The surface covered by the nanobody in this example is a stretch of β-strands and adjoining loops, with both hydrophobic and polar side chains. It belongs to a sugar fermentation stimulation protein C-terminal domain-containing protein from Bacteroidota, and the sequence may represent a single domain.

Target: MVDIFAENDSEKCFIEVKNVTMKDGRYARFPDAVTTRGKKHLKTLMEVKKLGMRAVMLYVVQRMDVEIFVPARDIDLEYSKTLVEAYNMGVEIIPVQASVSPESIIISHKMPYKLNI

Starting nanobody: QVQLVESGGGSVQAGGSLRLSCAASGSFFIILAMGWYRQAPGKQRELVAAITSDGDTNYADFVKGRFTISRDNAKNTVYLQMNSLKPEDTAVYYCKAVTILEALGLEKGGYWGQGTQVTVSS

Folding the sequences together gives this model.
Amino acid sequence: MVDIFAENDSEKCFIEVKNVTMKDGRYARFPDAVTTRGKKHLKTLMEVKKLGMRAVMLYVVQRMDVEIFVPARDIDLEYSKTLVEAYNMGVEIIPVQASVSPESIIISHKMPYKLNI
Amino acid sequence: QVQLVESGGGSVQAGGSLRLSCAASGSFFIILAMGWYRQAPGKQRELVAAITSDGDTNYADFVKGRFTISRDNAKNTVYLQMNSLKPEDTAVYYCKAVTILEALGLEKGGYWGQGTQVTVSS
């Protein structure tokens, strides 16, 4: 788990990173246990957003046999509520996978997500 | 930022084997995928093999089971074991890495190595 500050000519961005390994059918899910540290990181992202920077919760999905990211509400309701709060404040939620397409290029791509499941 | 260093290229007779390595270094990066491309003179660069951070692999059709890609996540290193080499495999082999920066729109094109020559003589 790593926090990252990144910058280019146009913007500054604070990024929290979580590895996602849990599968439930076609869903990728996080967390796999109650995570007070993860909730604290979401609150940090919200403080960053209040300071006017881009803030990102990046979920690196470590598997290709899933289609949609959802928070594991049944495992950690407080994390899931805090994630919704962060979203409503403008924190970006970005689940990503890397894949190779039939057109032969290594690509990273964003996954869709749902917050109310 | 991220630097990729290829090694293991060289000259070999047809039917021989080579093992390429590509080590990634740099600060503040998460690598999502790594792979190998090749380019023969006058031809377009083409994908050879790729591996994601979770171990999923893809191979070009011309590989036909002769090459194996693997990775050591602890060292941010990817390997290409090339067996049963043919003169048609002669090319410069390039390592590529895709990081979270590309996914966030903070960088484009990924990171490329400088290339390592593979020459297969008949």

All structures and binding changes here are computed, and none has been checked by experiment. Residues are numbered sequentially along each chain, not by an antibody scheme. Target residues are labelled as such, and all others belong to the nanobody. Each step mutates the parent, the best design so far, and is compared with it.

## Step 1: L101E/L104R

In CDR3, L101 grazes target A6, while L104 packs against target I15 and V56 and hydrogen-bonds through its backbone to target R54. The variant ranks lower, so the starting design remains the parent. No reliable binding mode emerges. Charged side chains probably suit this hydrophobic patch poorly, particularly an arginine beside the target's own.

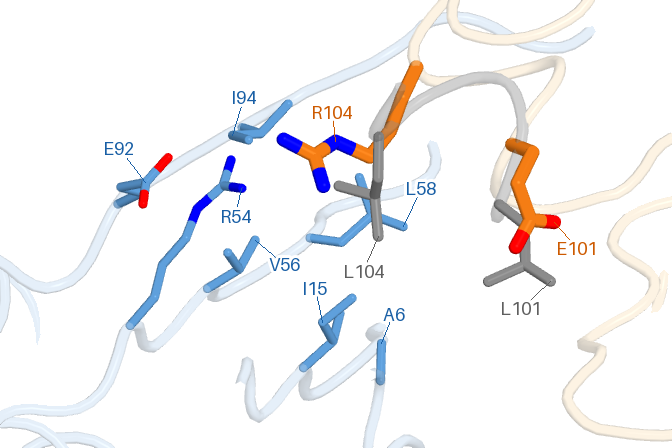
L101E/L104R near target A6, I15, R54 and V56, with old side chains gray, new ones orange and target residues blue. Each close-up shows one of several predicted models, with close polar atoms joined by dashes; only those that persist from model to model count as bonds in the text.

## Step 2: F28I/F29G/V98W/A103V

The two CDR1 phenylalanines have no consistent target contact. In CDR3, V98 rests on target I106, and A103 lies at the fringe of target V96, S108 and K110. Predicted affinity increases, and the variant becomes the parent. W98 now packs against target I105, while V103 still makes only light contact. Elsewhere, I30 gains target I4 and T52 gains target S99, although L47 and D54 each lose an interaction. The larger hydrophobic face of tryptophan may help, but the four contributions cannot be separated.

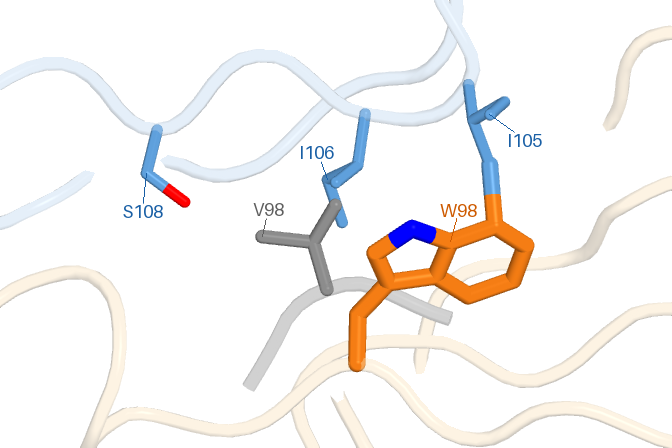
V98W beside target I105, I106 and S108.

## Step 3: L32T/D56E/L104S

L32 of CDR1 sits against target V60, D56 of CDR2 skims target S99 and V100, and L104 covers target I15, V56 and L58. Predicted affinity is far lower, and the parent stands. The complex cannot be modelled with confidence. Exchanging two leucines for small polar residues probably gives up much of the hydrophobic packing.

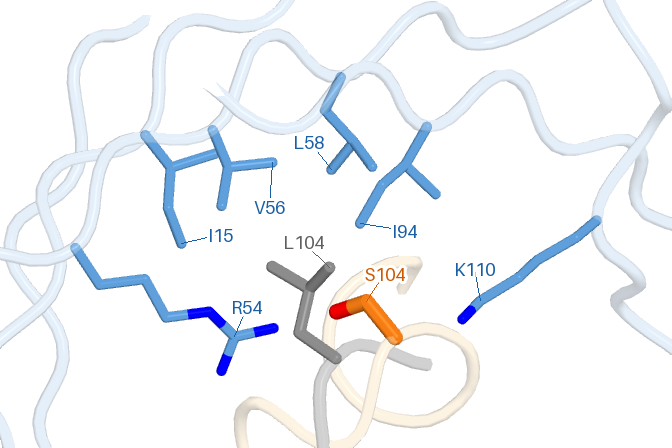
L104S with target I15, R54, V56 and L58.

## Step 4: A50M/D56H/I100W

A50 and D56 in CDR2 lightly touch target V100, and I100 in CDR3 packs against target L58. This combination underperforms in silico and is dropped. Its placement on the target is uncertain. All three side chains grow, so crowding is a plausible cause.

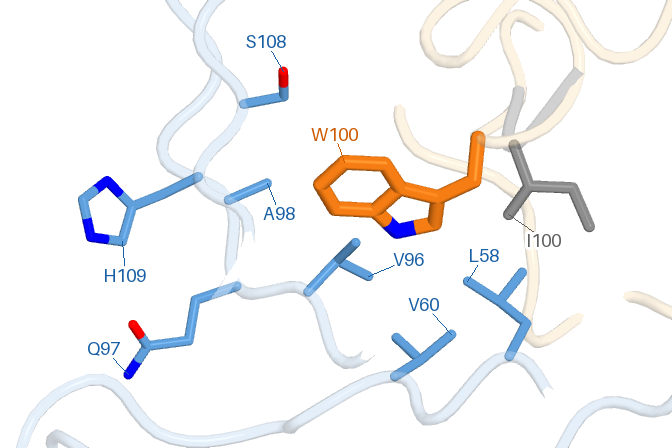
I100W near target L58, V60 and V96.

## Step 5: D54T

D54 in CDR2 lies against the target loop residue Q62. The mutation is predicted to stabilize the complex and is carried forward. T54 keeps that contact, and A33 of CDR1 now meets target I106. Because it is the only mutation, threonine earns the credit, perhaps because a neutral side chain is easier than a carboxylate to shield from water.

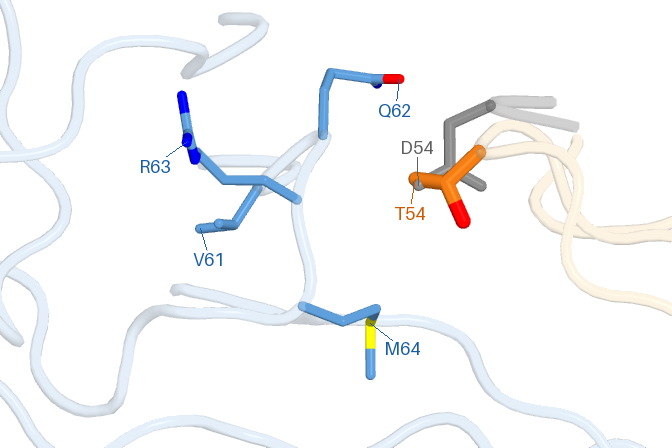
D54T beside target Q62, R63 and M64.

## Step 6: L32V/S53K

In this parent, L32 contacts target A98, and S53 of CDR2 just reaches target Q62. The pair ranks far lower and is discarded. With no dependable structure, the reason is conjectural: valine may be too short to replace leucine, or lysine too long for its site.

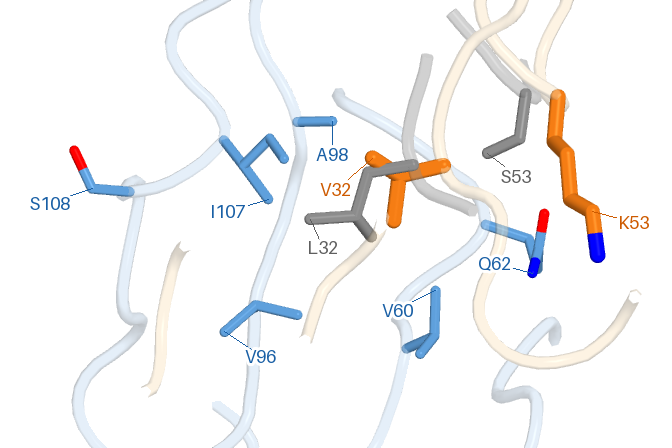
L32V/S53K near target V60, Q62 and A98.

## Step 7: N58S/I100G

N58 in CDR2 packs against target V100 and S101 and hydrogen-bonds to the latter's backbone. I100 leans on target L58. The variant outperforms the parent in silico and replaces it. S58 stays on target V100 but bonds to the backbone of target S104, while G100 hardly reaches target L58. S27 gains target I4, L32 gains target V96, and S53 hydrogen-bonds to target Q62. Smaller side chains may let the neighboring loops settle more closely.

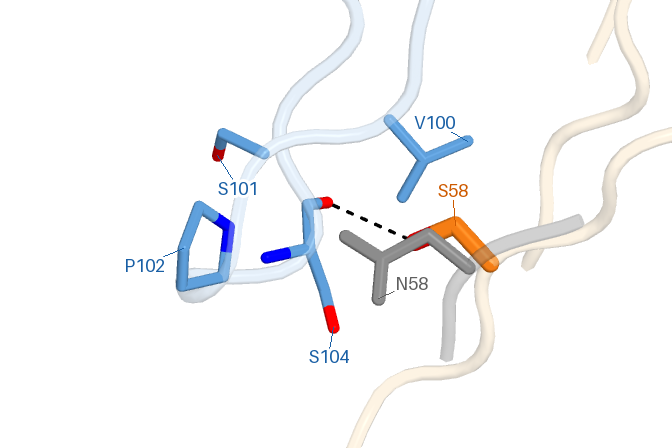
N58S with target V100, S101 and S104.

## Step 8: G29W

G29 in CDR1 makes only glancing contact with target V17 and V60. Predicted affinity decreases sharply, so glycine stays. W29 does pack against target V17, but S27 leaves target I4 and the CDR2 contacts rearrange. The bulky ring apparently wins its own contact by displacing its neighbors.

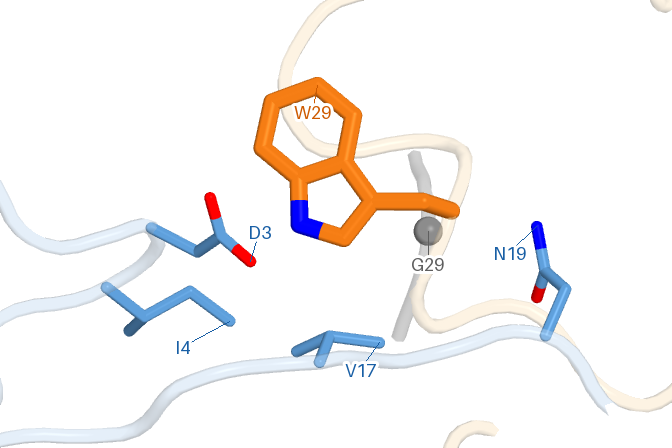
G29W among target D3, I4, V17 and N19.

## Step 9: A50V/T54Y/V103A

A50 touches target I106, T54 spans target Q62, R63 and M64, and V103 now packs against target V96, S108 and K110. The result ranks lower, leaving the parent in place. V50 adds target V100, and Y54 adds a hydrogen bond to the backbone of target A98. However, A103 retains only faint contacts, S58 loses its hydrogen bond, and L106 leaves target E11. These losses may outweigh the gains, so tyrosine itself need not be at fault.

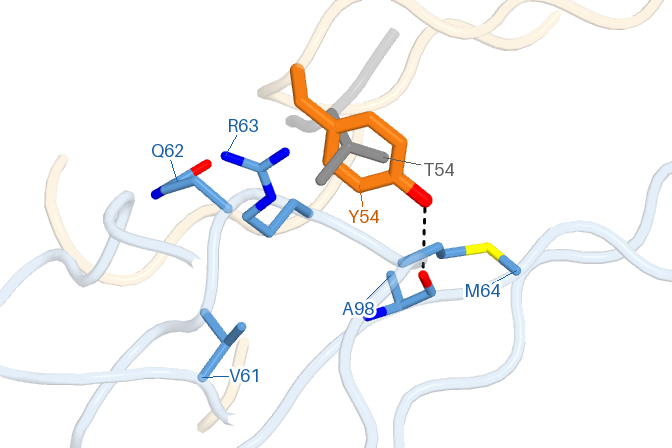
T54Y with target Q62, R63, M64 and A98.

## Step 10: S27I

S27 in CDR1 rests against target I4. The substitution is predicted to destabilize the complex and is not kept. I27 touches the same residue, while T54 loses target M64 and S58 loses its bond to target S104. The extra bulk finds no new partner and may nudge the whole nanobody out of position.

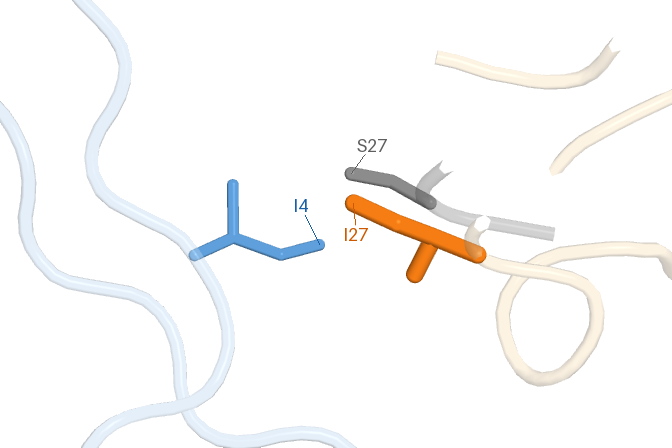
S27I beside target I4.

## Step 11: S53A/S58N/L104F

S53 hydrogen-bonds to target Q62, and S58 to the backbone of target S104. L104 fits among target I15, V56 and I94. The variant underperforms by a wide margin in silico, and the parent is retained. No convincing pose is found. Alanine removes a hydrogen-bonding group, and phenylalanine, though hydrophobic, may be the wrong shape for the leucine's site.

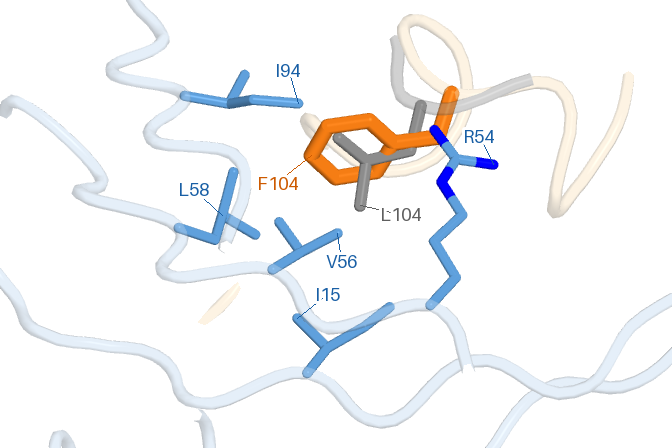
L104F among target I15, R54, V56 and I94.

## Step 12: L32E/S53L/G105N

L32 packs against target V60 and V96, S53 bonds to target Q62, and the backbone of G105 in CDR3 bonds to target N8. Predicted affinity is much lower, and the mutations are set aside. E32 forms hydrogen bonds to target S108 and the backbone of target A98 but loses target V60. L53 and N105 both lose their hydrogen bonds. The new polar contacts probably cannot repay these losses and the cost of placing a charge among hydrophobic residues.

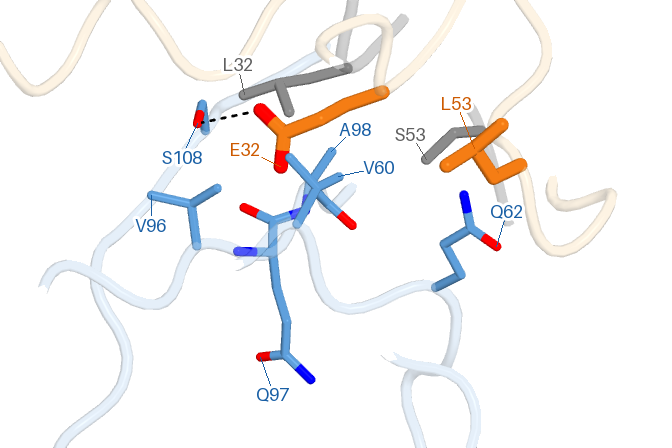
L32E/S53L with target V60, Q62, V96, A98 and S108.

## Step 13: S27V/L104S/L106M

S27 contacts target I4, L104 occupies its patch around target I15, and L106 of CDR3 lies on target E11 and C13. This variant ranks far below the parent, which is unchanged. Its binding mode is unresolved. As in step 3, serine at 104 probably leaves the hydrophobic patch uncovered, though the other mutations may contribute.

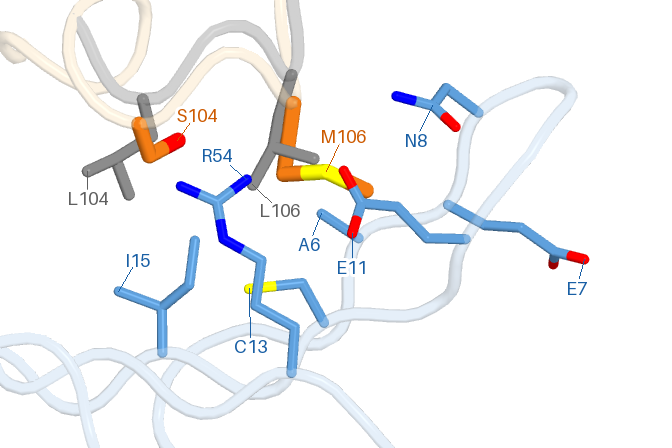
L104S/L106M near target E11, C13, I15 and R54.

## Step 14: S27R/L32P/A33K

These CDR1 residues touch the target at I4 (S27), V60 and V96 (L32), and I106 (A33). The mutations are predicted to destabilize the complex severely, and none is kept. No trustworthy pose results. Two long, charged side chains would face hydrophobic partners, and proline may distort the loop.

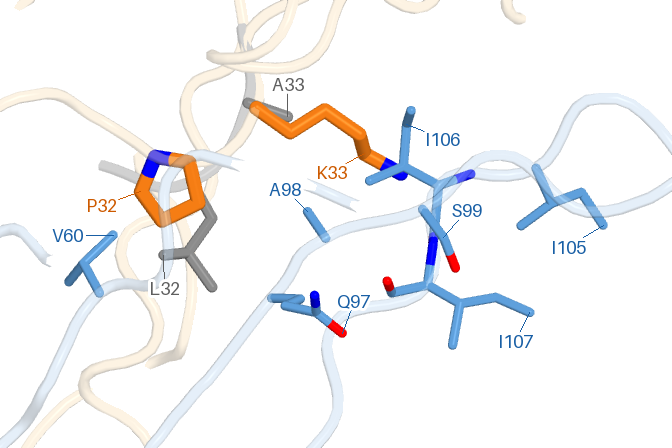
L32P/A33K near target V60, A98 and I106, with the variant laid onto the parent's pose.

## Step 15: G29S/S53T/T54W

G29 lies loosely by target V17 and V60, S53 bonds to target Q62, and T54 covers target Q62, R63 and M64. Predicted affinity is higher, making this the new parent. S29 hydrogen-bonds to target D3, and W54 packs across target V60, Q62 and A98, while T53 gives up its hydrogen bond. S58 shifts its bond to the backbone of target S101, and L32 trades target V96 for A98. The small hydroxyl and the broad ring are both plausible contributors, though neither is tested alone.

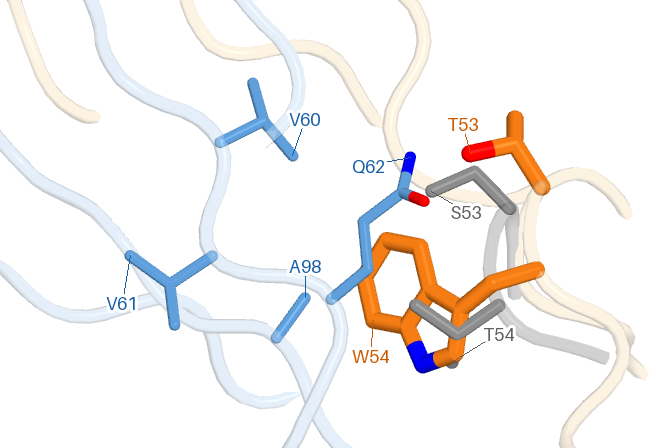
S53T/T54W with target V60, Q62 and A98, with the old binder laid onto the new pose.

## Step 16: S27Q/S29D/T57Q/L104H

S27 touches target I4, S29 bonds to target D3, and T57 of CDR2 brushes target V100. L104 packs against target I15, V56 and I94. A large decrease in predicted affinity leaves the parent in place. The pose shifts: H104 bonds to target R54 and keeps target I94 but loses the other two, and V103 and L106 also shed contacts. Q27 bonds to the backbone of target D3, whereas D29 loses its bond, possibly through repulsion between the two aspartates. Weaker CDR3 packing is another likely cause.

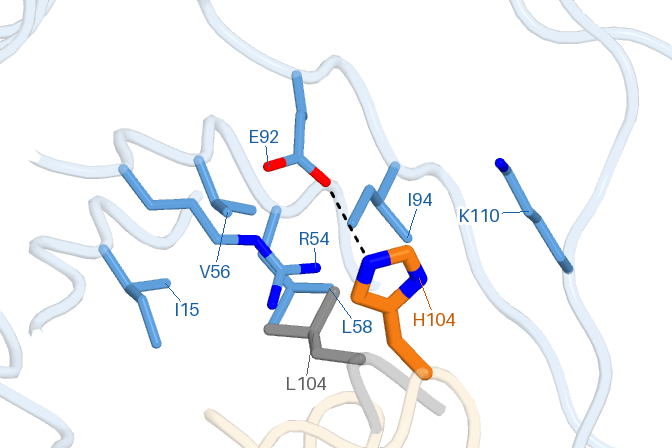
L104H with target I15, R54, V56 and I94.

## Step 17: S29F/S58N/V103A

Each mutation restores a starting residue. S29 bonds to target D3, S58 engages target V100 and S101, and V103 packs against target V96, S108 and K110. The reversion ranks lower and is not adopted. N58 preserves the serine's contacts, but F29 cannot form the side-chain hydrogen bond and A103 hardly reaches the target. Positions 29 and 103 therefore seem the likelier causes.

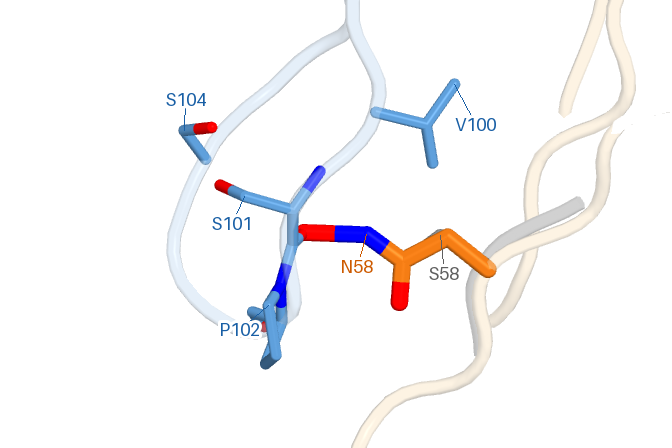
S58N beside target V100, S101 and S104.

## Step 18: D56W/T57N/G100P

D56 and T57 lie at the edge of target V100, and G100 at the edge of target L58. Predicted affinity is far lower than that of the parent, which is kept. W56 packs against target R63 and M64, and P100 against target L58. Yet S29 loses its bond to target D3, V103 leaves target V96, and L104 leaves target V56. Added bulk or proline's rigidity may pull these established contacts apart.

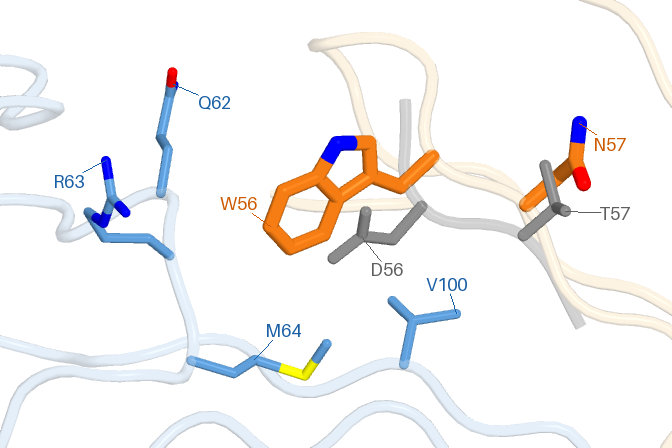
D56W/T57N near target R63, M64 and V100.

## What the target wants from a binder

The best design is the one from step 15. It carries F28I/F29S/S53T/D54W/N58S/V98W/I100G/A103V, ranks far higher than the starting design, and has a confidently modelled interface.

Final nanobody: QVQLVESGGGSVQAGGSLRLSCAASGSISIILAMGWYRQAPGKQRELVAAITTWGDTSYADFVKGRFTISRDNAKNTVYLQMNSLKPEDTAVYYCKAWTGLEVLGLEKGGYWGQGTQVTVSS

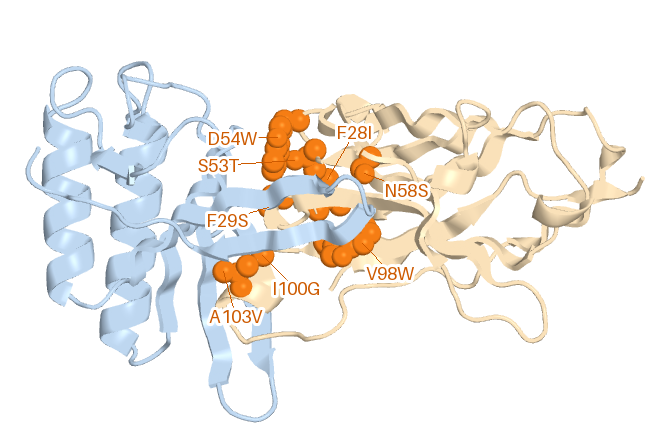
The final complex, with the target pale blue, the binder pale orange and side chains that differ from the start as orange spheres.

The predictions favor hydrophobic packing across the target's strands. L104 covers target I15, V56 and I94, and L32 covers target V60 and A98. Every variant replacing either leucine ranks lower, although each carries other mutations too. Around them, the favored design places V103 on target V96, L106 on target E11 and C13, W98 and A33 on target I106, and I30 on target I4. Position 54, beside target Q62, appears to prefer a neutral side chain and has room for tryptophan.

Elsewhere the predictions favor small residues: serine at 27 against target I4, serine at 29 to bond with target D3, serine at 58 to bond with the target backbone, and glycine at 100. They argue against bulk at 27, 29 and 100, shrinking 103 to alanine, and charged or polar replacements for the two central leucines. New contacts that come at the expense of this packing tend to accompany lower predicted affinity.